Scientist: The target is a DUF3630 family protein from Alphaproteobacteria: MAVTLLPLSNGHYSLEFEPMDLPSVESAIRDHYGVPDKRQYPTSAEYRFGGCSFTFQNEWDDPCLISGSAEGDEILRNLHKALDTAN

The starting nanobody, numbered sequentially along its chain, is: QVQLVESGGALVQPGGSLRLSCAASGRGFIILNARWYRQAPGKEREWVAYIRIGSGKLLYEDSVKGRFTISRDDARNTVYLQMNSLKPEDTAVYYCAALILLDNPVYIYWGQGTQVTVSS

This is the structural model for those sequences.
């Protein structure tokens, strides 16, 4: 599983992964933080879990989960570690 | 509050090169991905190239592979399309579009287009 934690220009992070790994990413979220609350928008979704809000984008089969906070960044690091170890 | 402006369209001879620019202006935004489209007279708009800004992942329409290169300059919030070995069939209005995070939610923004004409 190739899951990447990628720095963004605003200093926060994006968790990047292949479309085939989306179920594993969602399972890791559920297992560590519970079922996320989701709000759908035309080109993205807001995921809420772990007390943080994240932007999920999957246009062009190019999924990513974007943090907007330091707390969210830590959650993405935890998910990345969990998913990378499960390889 | 975010505007995309394309530039660089011109008249060139077959075999020539052009670089198109797509500059994003405004404050407090992140470009997540960018795309170039083109629309020739009497035809539907078609996708040309794609870049994921963070990872740099690139995708190209088959007819432009090897001739066109999409790239970015994060410091200037600008995306480029380098077009080499231009052919008359590349004649079109070229549009930039970007998926931009300003405040949740994320939206697609479009530029107004820049004309590329390839002819003798």
């Amino acid at each position: 599983m190739a899951v990447t934690l990628l720095p963004l220009s605003n200093g926060h992070y994006s968790l990047e992964f292949e479309p085939m790994d989306l179920p594993s990413v969602e399972s890791a979220i559920r297992d560590h933080y519970g079922v996320p609350d989701k709000r759908q928008y035309p080109t993205s979704a807001e995921y809420r879990f772990g007390g943080c809000s994240f932007t999920f984008q999957n246009e062009w089969d190019d999924p990513c989960l974007i943090s907007g906070s330091a707390e969210g960044d830590e959650i993405l690091r935890n998910l990345h570690k969990a998913l990378d170890t499960a390889n | 509050q975010v505007q995309l402006v394309e530039s660089g369209g011109a008249l060139v001879q077959p075999g020539g090169s052009l670089r198109l620019s797509c500059a994003a202006s405004g404050r407090g935004f992140i470009i997540l991905n960018a795309r170039w489209y083109r629309q020739a007279p009497g035809k539907e708009r078609e996708w040309v190239a794609y870049i994921r800004i963070g990872s740099g992942k690139l995708l190209y329409e088959d007819s432009v592979k090897g001739r066109f290169t999409i790239s970015r300059d994060d410091a200037r919030n600008t995306v480029y399309l380098q077009m080499n070995s231009l052919k008359p069939e590349d004649t079109a209005v070229y549009y930039c579009a970007a998926l931009i995070l300003l405040d949740n939610p994320v939206y697609i923004y479009w530029g107004q287009g820049t004309q590329v004409t390839v002819s003798s």

Colleague: All structures and binding effects here are computed, and only experiments could confirm them.

Scientist: What does I to Y at position 108, in the binder's CDR3, do?

Colleague: It is predicted to be tolerated, with no clear gain. Y108 rests against target T43, but the starting design has no reliable docking arrangement to compare it with. The start remains the baseline.

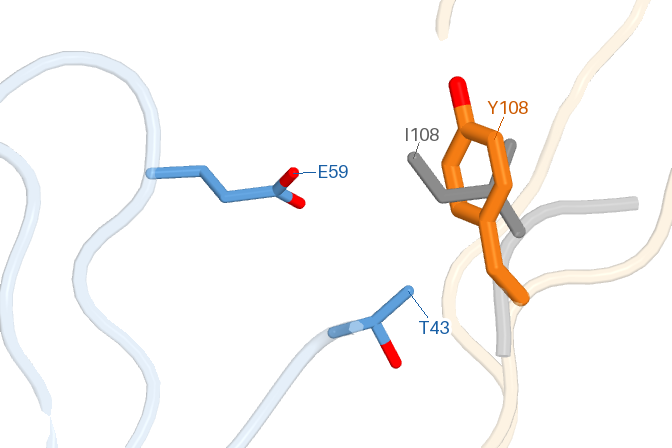
I to Y at position 108 near target T43 and E59, with the old side chain gray, the new one orange and target residues blue. Here and below, any dashes link polar atoms that lie close in one sampled model; only those that persist from model to model count as bonds in the text.

Scientist: And N to K at position 33, in CDR1?

Colleague: The modelled interaction gets much stronger, and this variant becomes the baseline. The previously uncertain complex now has a defined arrangement. K33 hydrogen bonds to target Q57 and the backbones of E59 and D62, and lies against W60 and D62. Lysine probably suits this acidic patch because its long chain can line the tryptophan while its positive tip reaches several hydrogen bond acceptors.

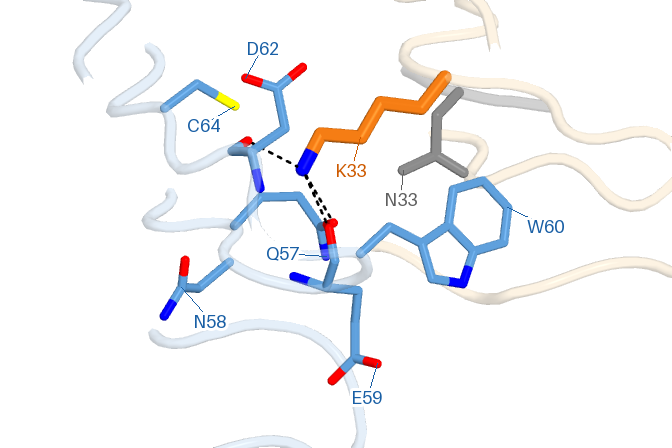
N to K at position 33, with target Q57, E59, W60 and D62.

Scientist: What about P to R at position 105, in CDR3?

Colleague: That is predicted to strengthen binding, and it is carried forward. Both residues touch target Y41, so the contact changes lie elsewhere. Binder R52 gains contact with target E16 and D62, including a hydrogen bond to the D62 backbone, while binder S55 leaves target L6 and binder I108 leaves target W60. Replacing the rigid proline may let the nanobody settle differently.

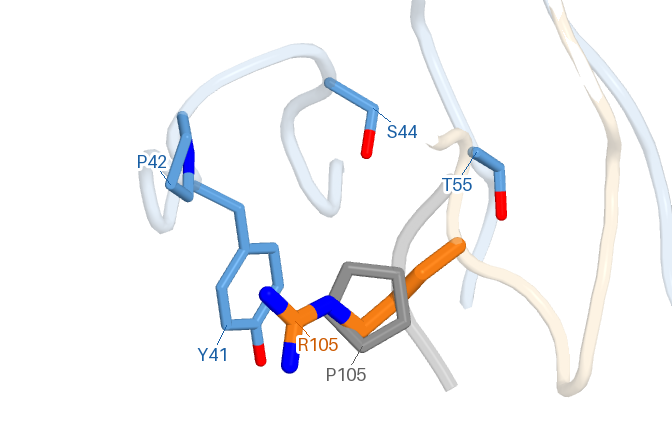
P to R at position 105, with target Y41, P42, S44 and T55.

Scientist: How does I to E at position 108 fare?

Colleague: Predicted binding is about the same, so the baseline stays. Isoleucine's contact with target T43 gives way to a negative charge near target E59. Like charges repel, but no clear penalty appears here.

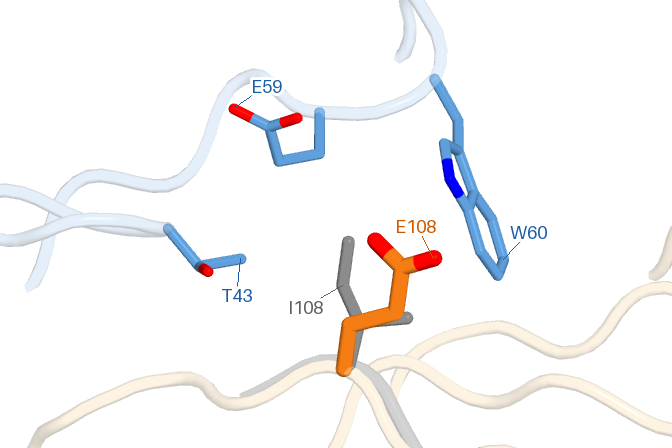
I to E at position 108, with target T43, E59 and W60.

Scientist: And V to S at position 106, also in CDR3?

Colleague: The substitution is predicted to be tolerated, though it is not kept. Valine touches target S44 and Q57, and its backbone hydrogen bonds to S44. Serine keeps that bond and trades the packing for hydrogen bonds with target T43, apparently an even exchange.

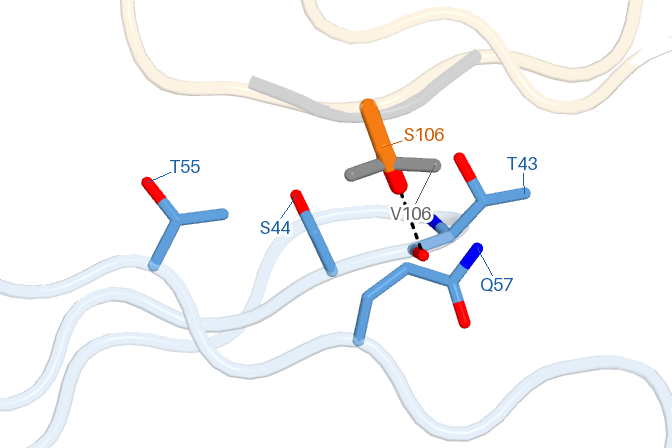
V to S at position 106, with target T43, S44 and Q57.

Scientist: What happens with K to D at position 33?

Colleague: That variant is predicted to bind far worse, so K33 stays. Lysine's network with target Q57, E59, W60 and D62 gives way to a complex that cannot be placed reliably. Aspartate, like the original asparagine, is probably too short to make those contacts, and it also brings negative charge to an acidic loop.

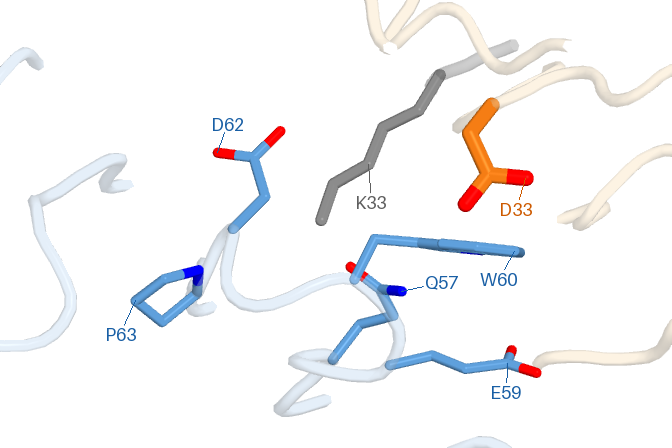
K to D at position 33, with target Q57, E59, W60 and D62.

Scientist: And N to L at position 104, in CDR3?

Colleague: The modelled interaction hardly changes, and the baseline holds. Either residue hydrogen bonds to target T55 through its own backbone, which may explain why the side chain matters little. Binder I108 loses contact with target T43 at no evident cost.

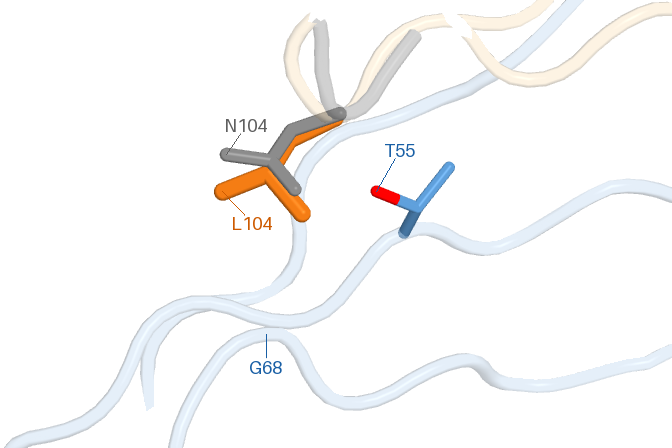
N to L at position 104, with target T55 and G68.

Scientist: What does G to I at position 54, in CDR2, do?

Colleague: It is predicted to be neutral and is not adopted. Glycine only grazes target L6, whereas isoleucine nestles against L6 and L8. However, binder K57 loses its salt bridge to target E18, which may cancel the added hydrophobic contact.

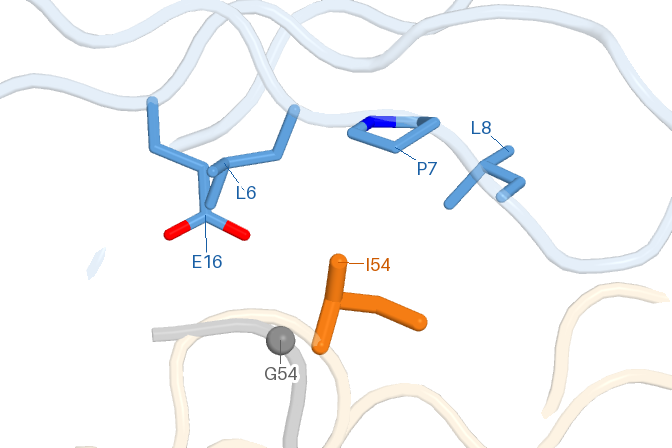
G to I at position 54, with target L6, L8 and E16.

Scientist: How about R to L at position 105?

Colleague: Predicted binding holds level, and R105 stays. Leucine also lies against target Y41, although binder I108 loses touch with target T43. This suggests that position 105 does not need a positive charge.

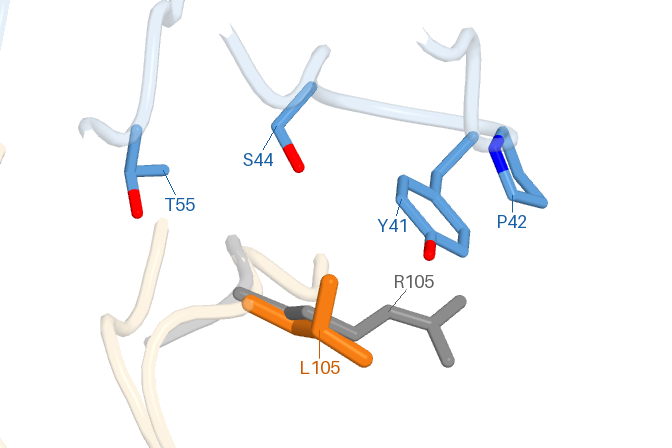
R to L at position 105, with target Y41, P42, S44 and T55.

Scientist: And R to K at position 105?

Colleague: This too is predicted to be tolerated, leaving the baseline unchanged. Lysine preserves the contact with target Y41. Like arginine and leucine, it offers a stretch of hydrocarbon that can lie against an aromatic ring.

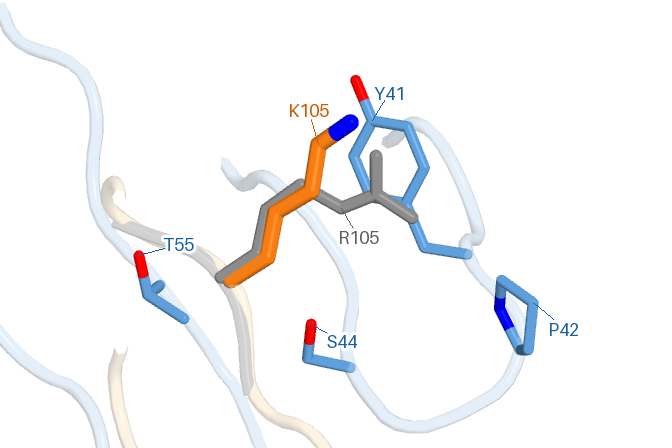
R to K at position 105, with target Y41, P42, S44 and T55.

Scientist: What about G to T at position 54?

Colleague: It is predicted to boost binding and joins the baseline. Threonine turns glycine's glancing touch on target L6 into real contact and adds a hydrogen bond to target E16. Its methyl and hydroxyl groups seem to match this mixed surface, whereas isoleucine offers only the nonpolar part.

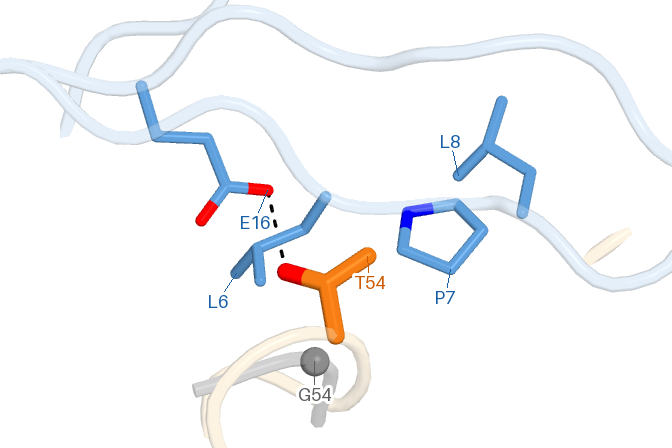
G to T at position 54, with target L6, L8 and E16.

Scientist: What comes of R to G at position 105?

Colleague: The modelled interaction gets weaker, so arginine is retained. Glycine has no lasting contact with target Y41 or anything else on the target. Binder N104 and V106 lose their backbone hydrogen bonds to target T55 and S44, respectively, and binder L101 leaves target I66, although binder L99 gains contact with target Q57. A substantial side chain here probably helps hold CDR3 in place.

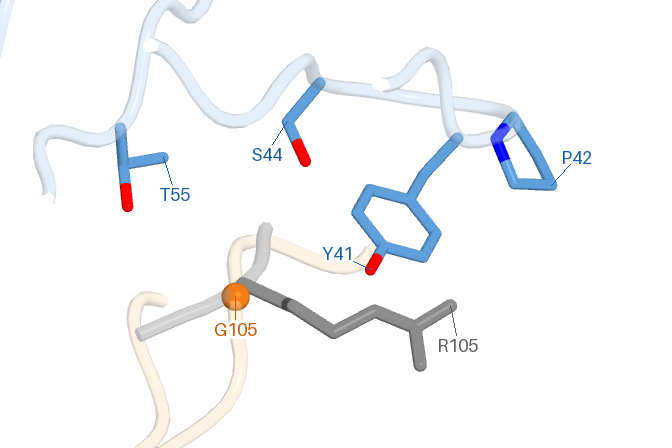
R to G at position 105, with target Y41, P42, S44 and T55.

Scientist: And N to G at position 104?

Colleague: That variant is predicted to bind about as well, and the baseline stands. The backbone hydrogen bond to target T55 survives, and binder I30 picks up contact with target L8. Position 104 again seems to work through its main chain.

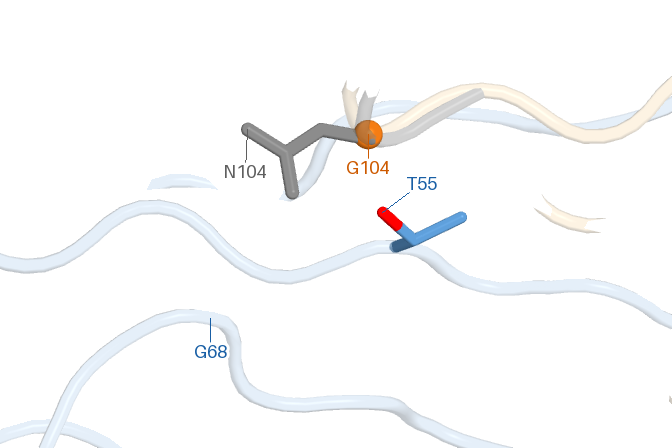
N to G at position 104, with target T55 and G68.

Scientist: How does L to N at position 99, in CDR3, fare?

Colleague: It is predicted to diminish binding and is dropped. Leucine touches target E59 and W60, while asparagine keeps only E59. Binder K33 and A97 also lose contact with W60, although binder W47 gains it. A polar amide probably disturbs the nonpolar seat for the target's tryptophan.

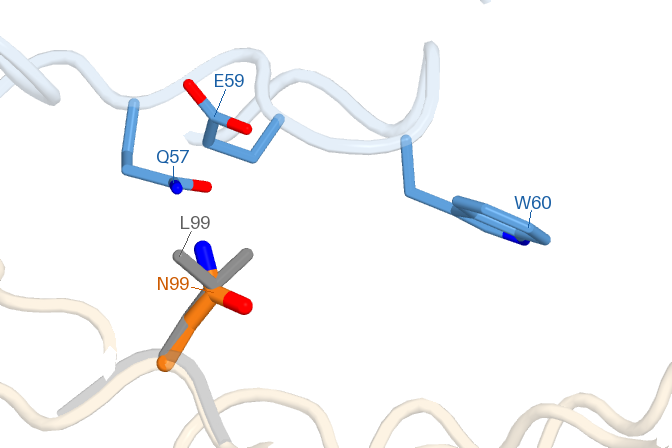
L to N at position 99, with target Q57, E59 and W60.

Scientist: What about L to P at position 99?

Colleague: That is predicted to be severely damaging, so L99 stays. Proline still touches target E59 and W60, and binder I30 and I108 gain contact with target L8 and E59, respectively. The contacts therefore do not explain the loss. Proline's constrained backbone and missing amide hydrogen may strain the base of CDR3.

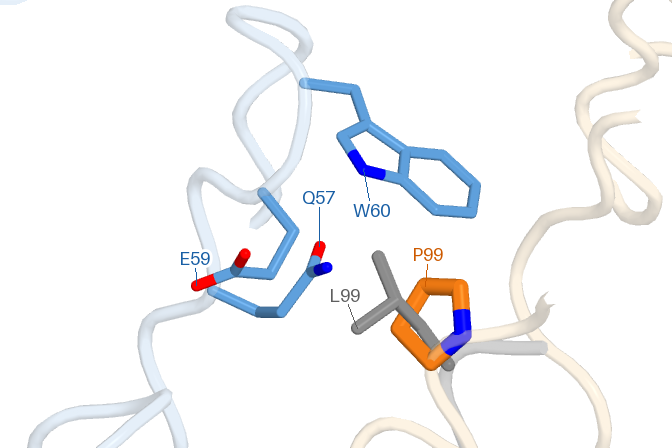
L to P at position 99, with target Q57, E59 and W60.

Scientist: And L to I at position 99?

Colleague: It is predicted to weaken binding, and leucine is kept. Both residues meet target E59 and W60, so the contacts give no explanation. Isoleucine branches closer to the backbone and may fit the space less well.

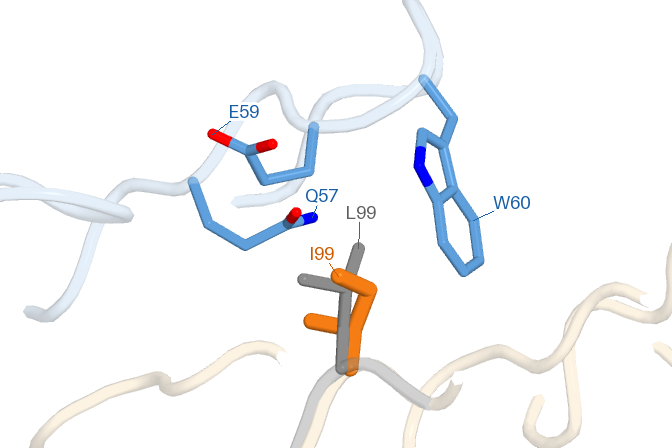
L to I at position 99, with target Q57, E59 and W60.

Scientist: Which variant ranks highest overall?

Colleague: The one combining N to K at position 33, P to R at position 105 and G to T at position 54. It is predicted to bind far better than the start, with a confidently modelled interface: QVQLVESGGALVQPGGSLRLSCAASGRGFIILKARWYRQAPGKEREWVAYIRITSGKLLYEDSVKGRFTISRDDARNTVYLQMNSLKPEDTAVYYCAALILLDNRVYIYWGQGTQVTVSS

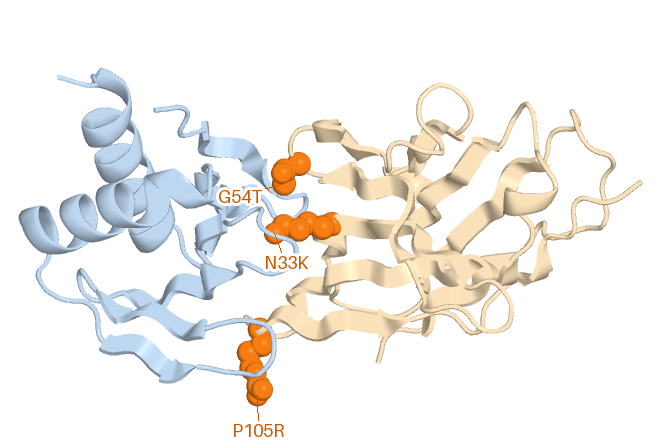
The whole final complex, with the target pale blue, the binder pale orange and the substituted K33, T54 and R105 as orange spheres.

Scientist: So what does this target want from a binder?

Colleague: The predictions favor a close fit around target Q57 to D62. Lysine at binder position 33 supplies hydrogen bonds there, and leucine at 99 joins binder K33, R35, Y50, A97 and I108 around target W60. Positive side chains complement the target's acids, with binder R52 forming salt bridges to E16 and D62, and binder K57 to E18 and D62. Binder L32 and L101 cover target I66, though no substitution tests these last four positions.

The predictions also favor threonine at binder position 54, serving both target L6 and E16, and arginine, lysine or leucine at 105, against target Y41. Binder positions 104 and 106 hydrogen bond through their backbones and, like 108, accept the substitutions tried. The choices to avoid are asparagine or aspartate at 33, glycine or proline at 105, and asparagine, isoleucine or especially proline at 99.